Interviewer: How does a small helical binder cover exposed hydrophobic side chains while accommodating the charges beside them? That is the problem at this site on an AsnC/Lrp ligand-binding domain-containing transcription regulator.

Target: MTTGSKIPVRIELEAISSHTVERFENSLRKHPEIEECYAVSGKTDYLLYVSVKDIRGYEEIHREVLSRLPGVRKIRADIPLRRVVPF

Starting minibinder: PENISDEEARELARRIVEEHGPDISFAELYEIGAENLEEQGYDADRSLPRFLASADDVKEELQ

Co-folded model of the target and the binder:
Amino acid sequence: MTTGSKIPVRIELEAISSHTVERFENSLRKHPEIEECYAVSGKTDYLLYVSVKDIRGYEEIHREVLSRLPGVRKIRADIPLRRVVPF
Amino acid sequence: PENISDEEARELARRIVEEHGPDISFAELYEIGAENLEEQGYDADRSLPRFLASADDVKEELQ
Repeated sequence: MTTGSKIPVRIELEAISSHTVERFENSLRKHPEIEECYAVSGKTDYLLYVSVKDIRGYEEIHREVLSRLPGVRKIRADIPLRRVVPF
Repeated sequence: PENISDEEARELARRIVEEHGPDISFAELYEIGAENLEEQGYDADRSLPRFLASADDVKEELQ
């Protein structure tokens, strides 16, 4: 994984109730390593962008932060494998 | 499915890196790792980060 990566992370919630949504969204504010979060169309409920130095950094955030977010059913990171452009 | 433990991730990573050589690419580790994780009953989406981090540690150890 490349140094200084911004990792897209797809979140599915257990339910789309106002209570669950409020809990999840309020929890994000505690974690500045989550730089952006969008509520998105489609099967995924939220798209997060997490800034990390390397894959070890991402693993730590995945374990300590993302896996502990309330109301989350599924987490899927789009881990960059190699850079296609620029070369 | 349950997340792979640190110990299990390192053991799997060591096996794969030793089998394929320390110059194995990150993309190859991802592909081989995902297949192996699912064969062992893990959800690859959940367990790949720990496996990949462990594999990088193993590669550094060998260089």

Designer: The structures and binding outcomes are computational estimates, and none has been measured. Each candidate is compared with its parent, the best design so far.

Interviewer: What do the binder mutations F26Y, A27Y, Y30V and P49N do?

Designer: Predicted binding is much weaker. In the parent, F26, A27 and Y30 on helix 2 gather around target L81, while P49 on helix 3 meets target Y58, E59 and H62. The candidate cannot be placed reliably, so its contacts are unknown.

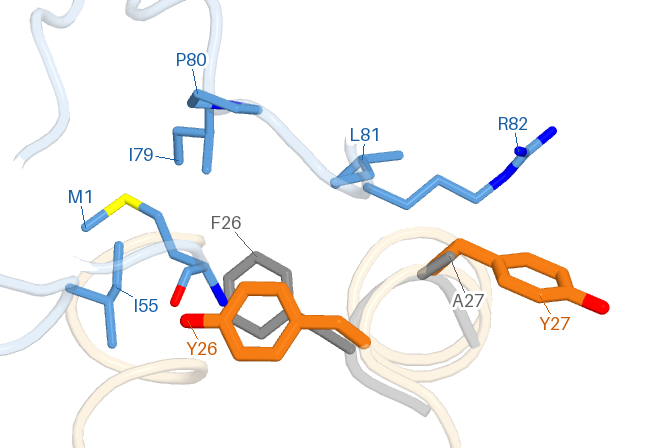
F26Y and A27Y overlaid on the parent's pose, with old side chains gray, new ones orange and target residues, including I55 and L81, blue. Throughout, dashed lines are the polar contacts of just the one model drawn; the description keeps to bonds found in a majority of the models.

Interviewer: And F26M, A27M, S54Q and D56L?

Designer: This candidate underperforms in silico. It replaces the F26 ring, which lies against target M1, I55, I79 and L81, with a flexible chain. Binder S54 and D56 only graze the target, and the new arrangement is too uncertain to show a cause.

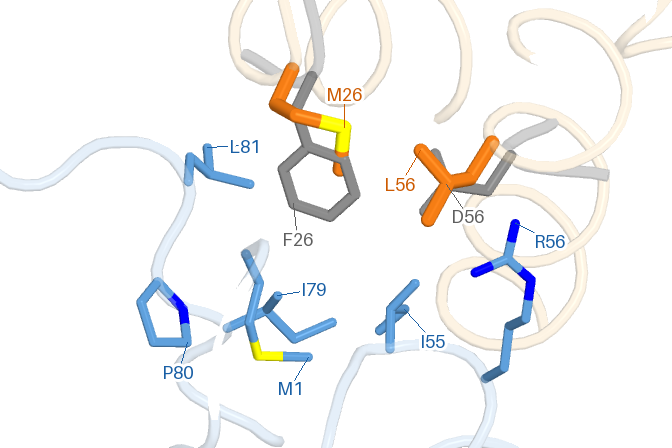
F26M and D56L with target M1, I55, R56 and L81.

Interviewer: What about F26I, A27R, Y30F and A53Y?

Designer: Together they are predicted to be strongly deleterious. The parent's alanines sit against target L81, R56 and E59, so larger residues might crowd the interface, but there is no dependable pose to confirm it.

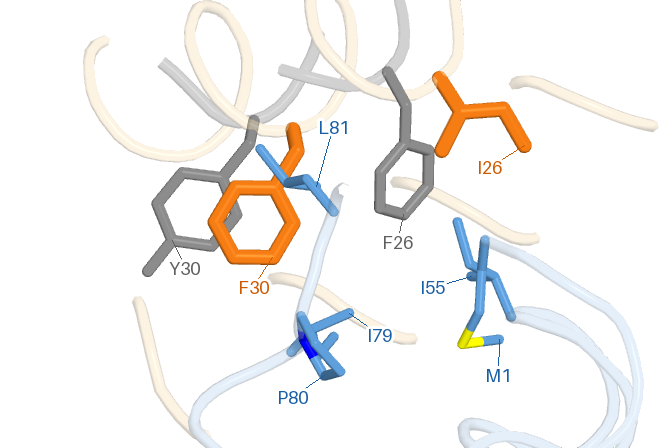
F26I and Y30F with target I55, I79 and L81.

Interviewer: How do A27L, Y30L, R50K and D56K fare?

Designer: A much weaker binder is expected. The mutations alter the packing around target L81 and the salt bridge partner of target E59. What replaces those contacts is unresolved, and the starting design remains the parent.

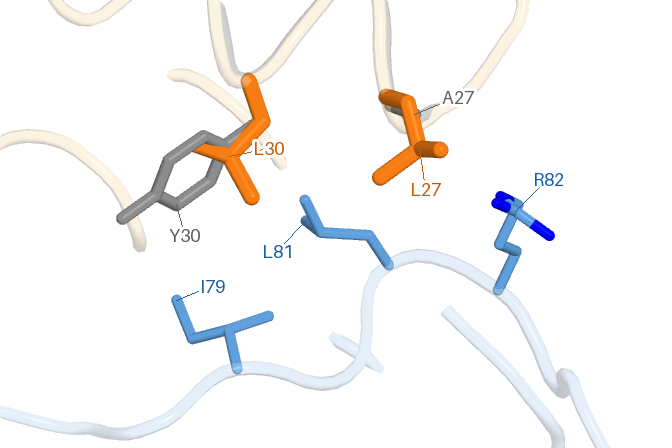
A27L and Y30L overlaid on the parent's pose, near target I79, L81 and R82.

Interviewer: What happens with A34R and D56L?

Designer: The pair is predicted to be beneficial, and this candidate becomes the parent. Binder L56 rests on target I55, which aspartate only brushed, plausibly a better hydrophobic match. Binder R34 approaches the like charge of target R76, hardly an obvious help. Elsewhere, binder R46 gains packing with target I75, and binder E60 pairs with target R56. Neither mutation is tested alone.

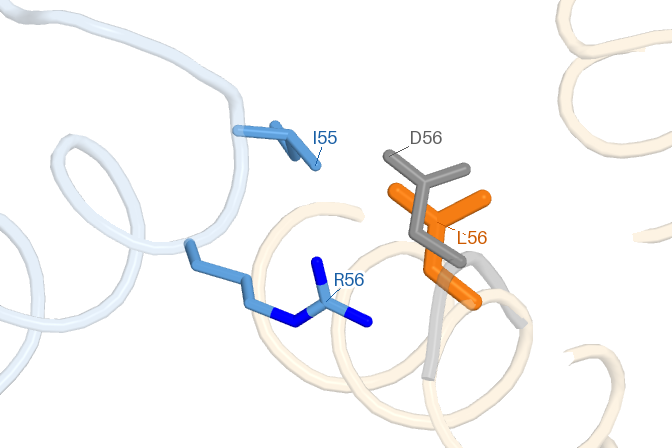
D56L with target I55 and R56.

Interviewer: And D45Y, R46I, A53K and D57Q?

Designer: They are predicted to be severely damaging. The parent's D45 and D57 form salt bridges with target R76 and R56, and its R46 hydrogen-bonds to the backbone of target R73. Losing that polar chemistry may matter, though the candidate's placement is uncertain.

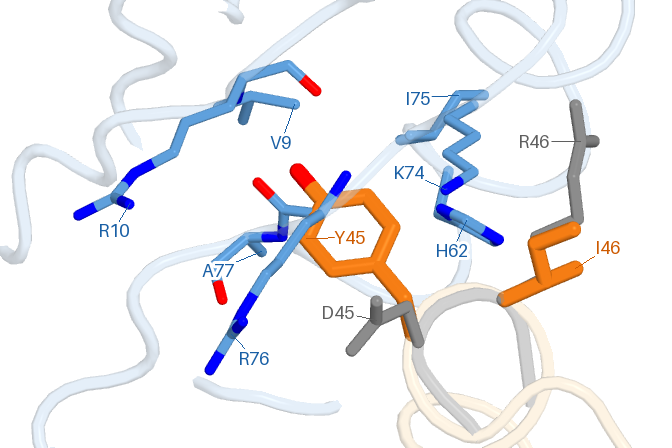
D45Y and R46I overlaid on the parent's pose, near target H62, I75 and R76.

Interviewer: What about E2R, R46W, S47D and E60D?

Designer: Predicted binding is much stronger, and all four carry forward. Binder W46 spreads across target H62, S67, V72, K74 and I75. It loses arginine's bond to target R73, but keeps the backbone hydrogen bond with H62 and adds another bond to that residue. A broad indole with a hydrogen-bond donor plausibly suits this partly polar patch, although its effect is not isolated. Binder R2 and D47 make no steady contact, and D60 retains the bridge to target R56. Binder R34 moves clear of target R76, while binder D45 loses its bridge there.

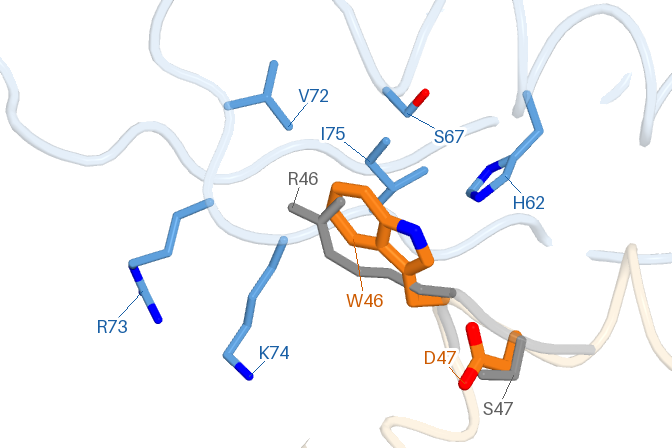
R46W and S47D with target H62, S67, V72 and I75.

Interviewer: How do P49V, L56M, D57I and D60A compare?

Designer: They underperform badly in silico. Binder V49 touches more of the target, and M56 still meets target I55. However, the salt bridges to target R56 disappear, as does a hydrogen bond from binder W46 to target H62. Extra packing apparently fails to compensate.

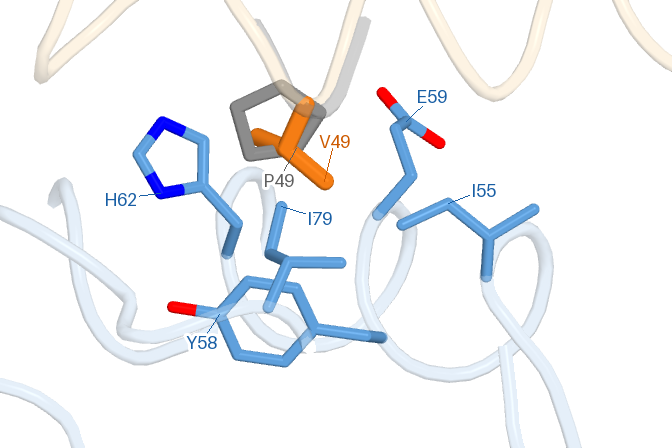
P49V with target I55, Y58, E59 and H62.

Interviewer: What do D6E and W46R do?

Designer: This candidate is expected to be a far weaker binder. Its E6 avoids the like charge of target E59, but the restored arginine merely skims target H62. That supports a role for tryptophan's packing, though two mutations are involved.

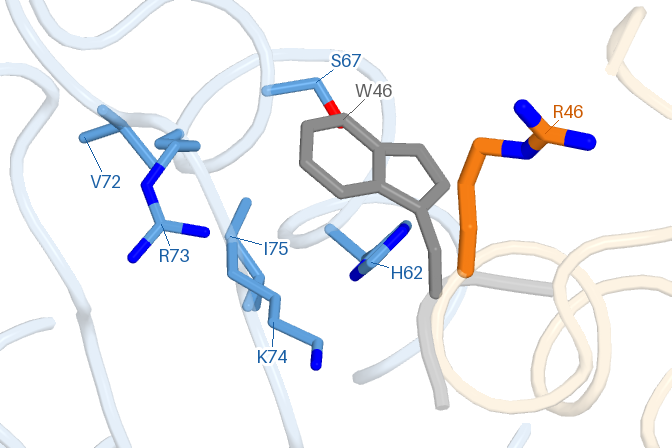
W46R with target H62, V72 and I75.

Interviewer: And F26Y, D45Y, P49Y and A53K?

Designer: Predicted binding is far weaker. The parent's compact P49 and A53 lie against the target helix carrying E59. Bulky replacements may not fit there, but no trustworthy pose emerges.

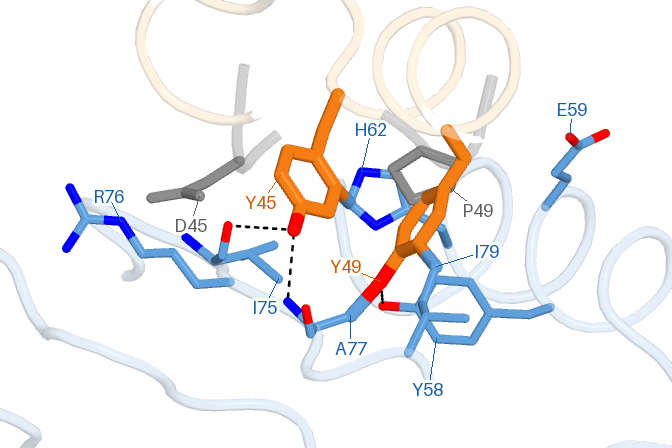
P49Y and D45Y with target Y58, E59 and R76.

Interviewer: What about L52V with D57S?

Designer: That is predicted to be highly deleterious. Binder L52 spans target I55 and I79, whereas the shorter valine reaches only I55. Serine cannot keep the salt bridge to target R56, and binder L56 also slips off target I55. Either mutation could be responsible.

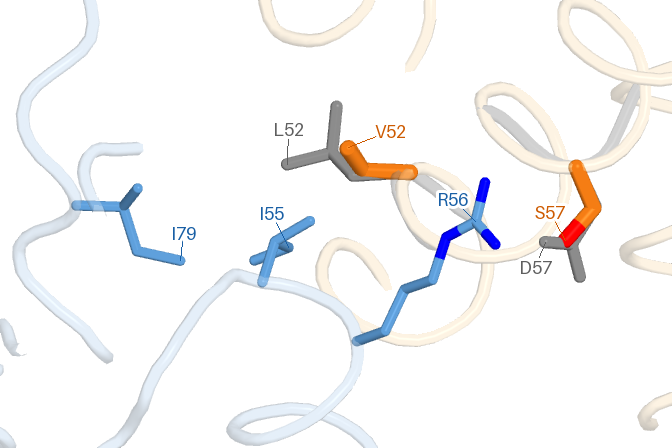
L52V and D57S with target I55, R56 and I79.

Interviewer: How do P49W and L56A fare?

Designer: They underperform by a wide margin in silico. Tryptophan may crowd proline's place against target Y58 and E59, while alanine offers target I55 less surface than leucine. Without a reliable pose, both ideas are conjecture.

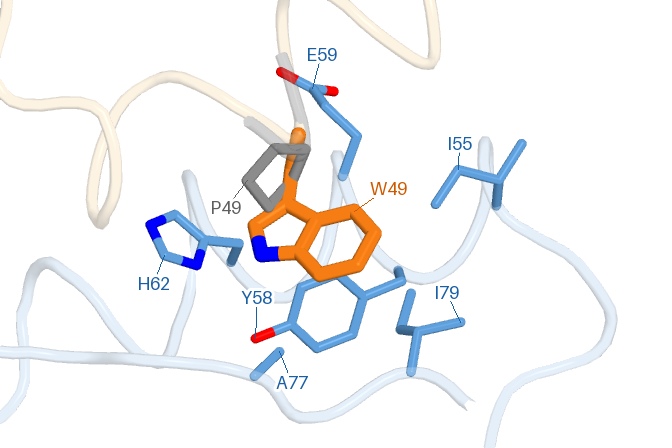
P49W with target Y58, E59 and H62.

Interviewer: And L56W with D57E?

Designer: Predicted binding is weaker. Binder W56 still contacts target I55, but the backbone hydrogen bond to target R56 is gone. Binder E57 loses the salt bridge despite keeping its charge, suggesting that geometry matters too.

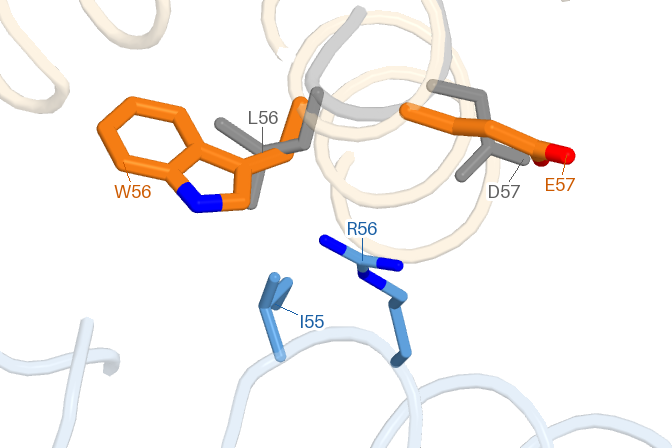
L56W and D57E with target I55 and R56.

Interviewer: What happens with F26I, W46E, R50Q and L56Y?

Designer: The combination is predicted to be very damaging. It removes the rings lying against target I79 and I75, along with the charge paired with target E59. The new contacts cannot be assigned with confidence.

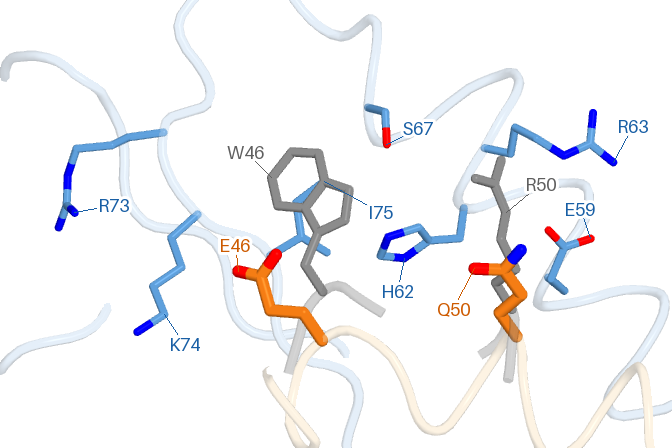
W46E and R50Q with target E59, H62 and I75.

Interviewer: What about R50H and L56D?

Designer: A weaker binder is expected. Histidine touches target E59 without arginine's salt bridge, and aspartate puts a charge against nonpolar target I55. Binder D60 also loses its bridge to target R56. Any of these could contribute.

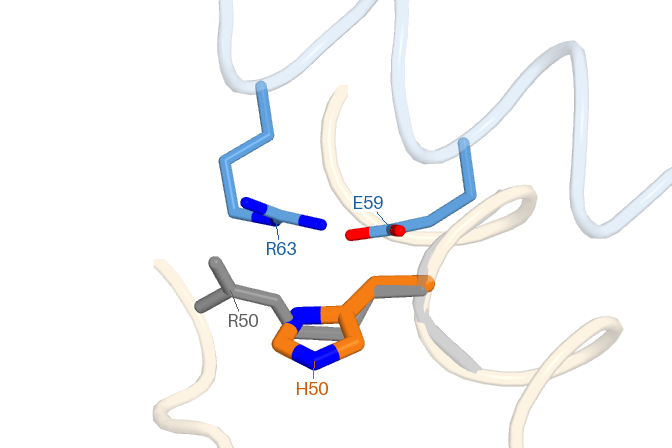
R50H with target E59 and R63.

Interviewer: And E11A with F26Y?

Designer: The pair underperforms in silico. Binder position 11 has no steady contact either way. Y26 keeps target M1, I79 and L81, but both it and binder L56 lose target I55. The added hydroxyl may suit this hydrophobic patch poorly.

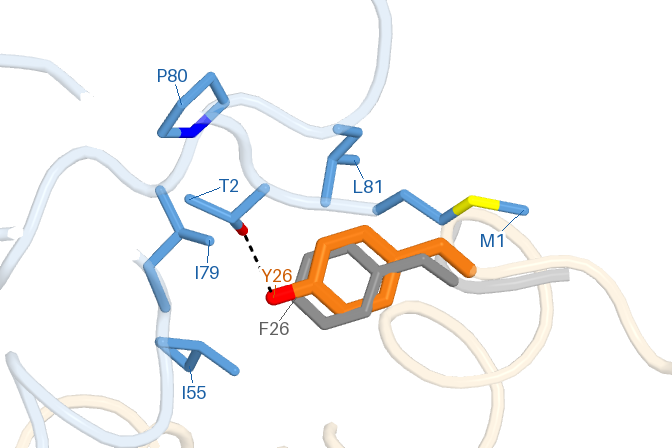
F26Y with target M1, I55, I79 and L81.

Interviewer: How do F26V and P49V compare?

Designer: Predicted binding is much weaker. Binder V49 keeps proline's partners, but V26 scarcely reaches target I55 and L81, and binder W46 loses some contacts. Valine is probably too short to stand in for phenylalanine, though the mutations are not separated.

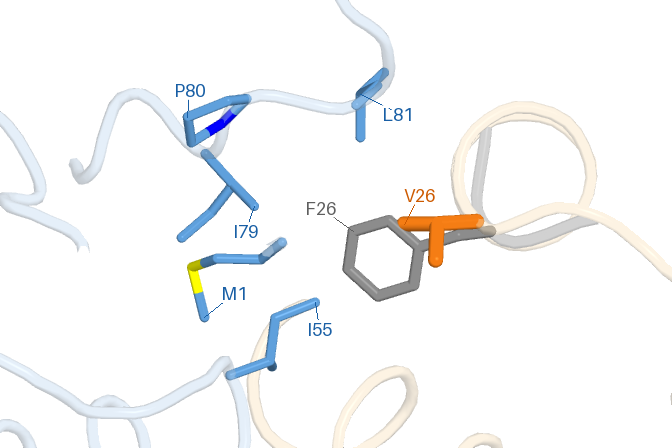
F26V with target I55, I79 and L81.

Interviewer: Which design comes out best overall?

Designer: The one carrying E2R, A34R, R46W, S47D, D56L and E60D. It has a confidently modelled interface and is expected to bind much more strongly than the start.

Its sequence: PRNISDEEARELARRIVEEHGPDISFAELYEIGRENLEEQGYDADWDLPRFLASALDVKDELQ

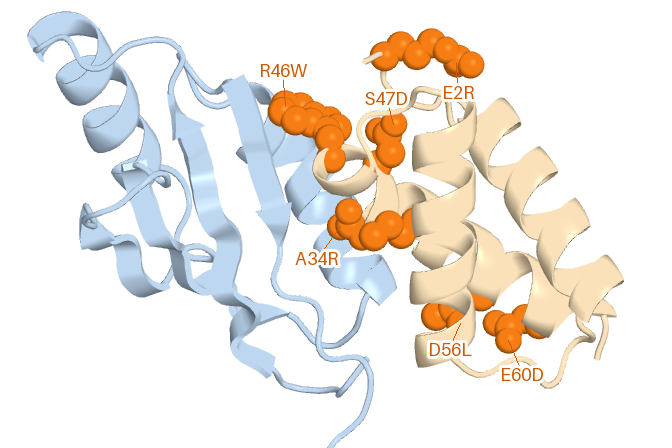
The final complex, with the target pale blue, the binder pale orange and side chains that differ from the start as orange spheres.

Interviewer: What does this target want from a binder?

Designer: The predictions favor tryptophan at binder position 46, against target H62 and I75, and phenylalanine at 26, against target M1, I55, I79 and L81. Leucines at binder positions 52 and 56 cover target I55, while compact P49 and A53 lie along the target's helix. Around that packing, binder D57 and D60 pair with target R56, and binder R50 with target E59.

The mutations come in groups, so individual preferences remain inferences. Still, the predictions argue against replacing either aromatic anchor, adding bulk at binder positions 49 and 53, shortening the leucines, or removing the acids that face target R56.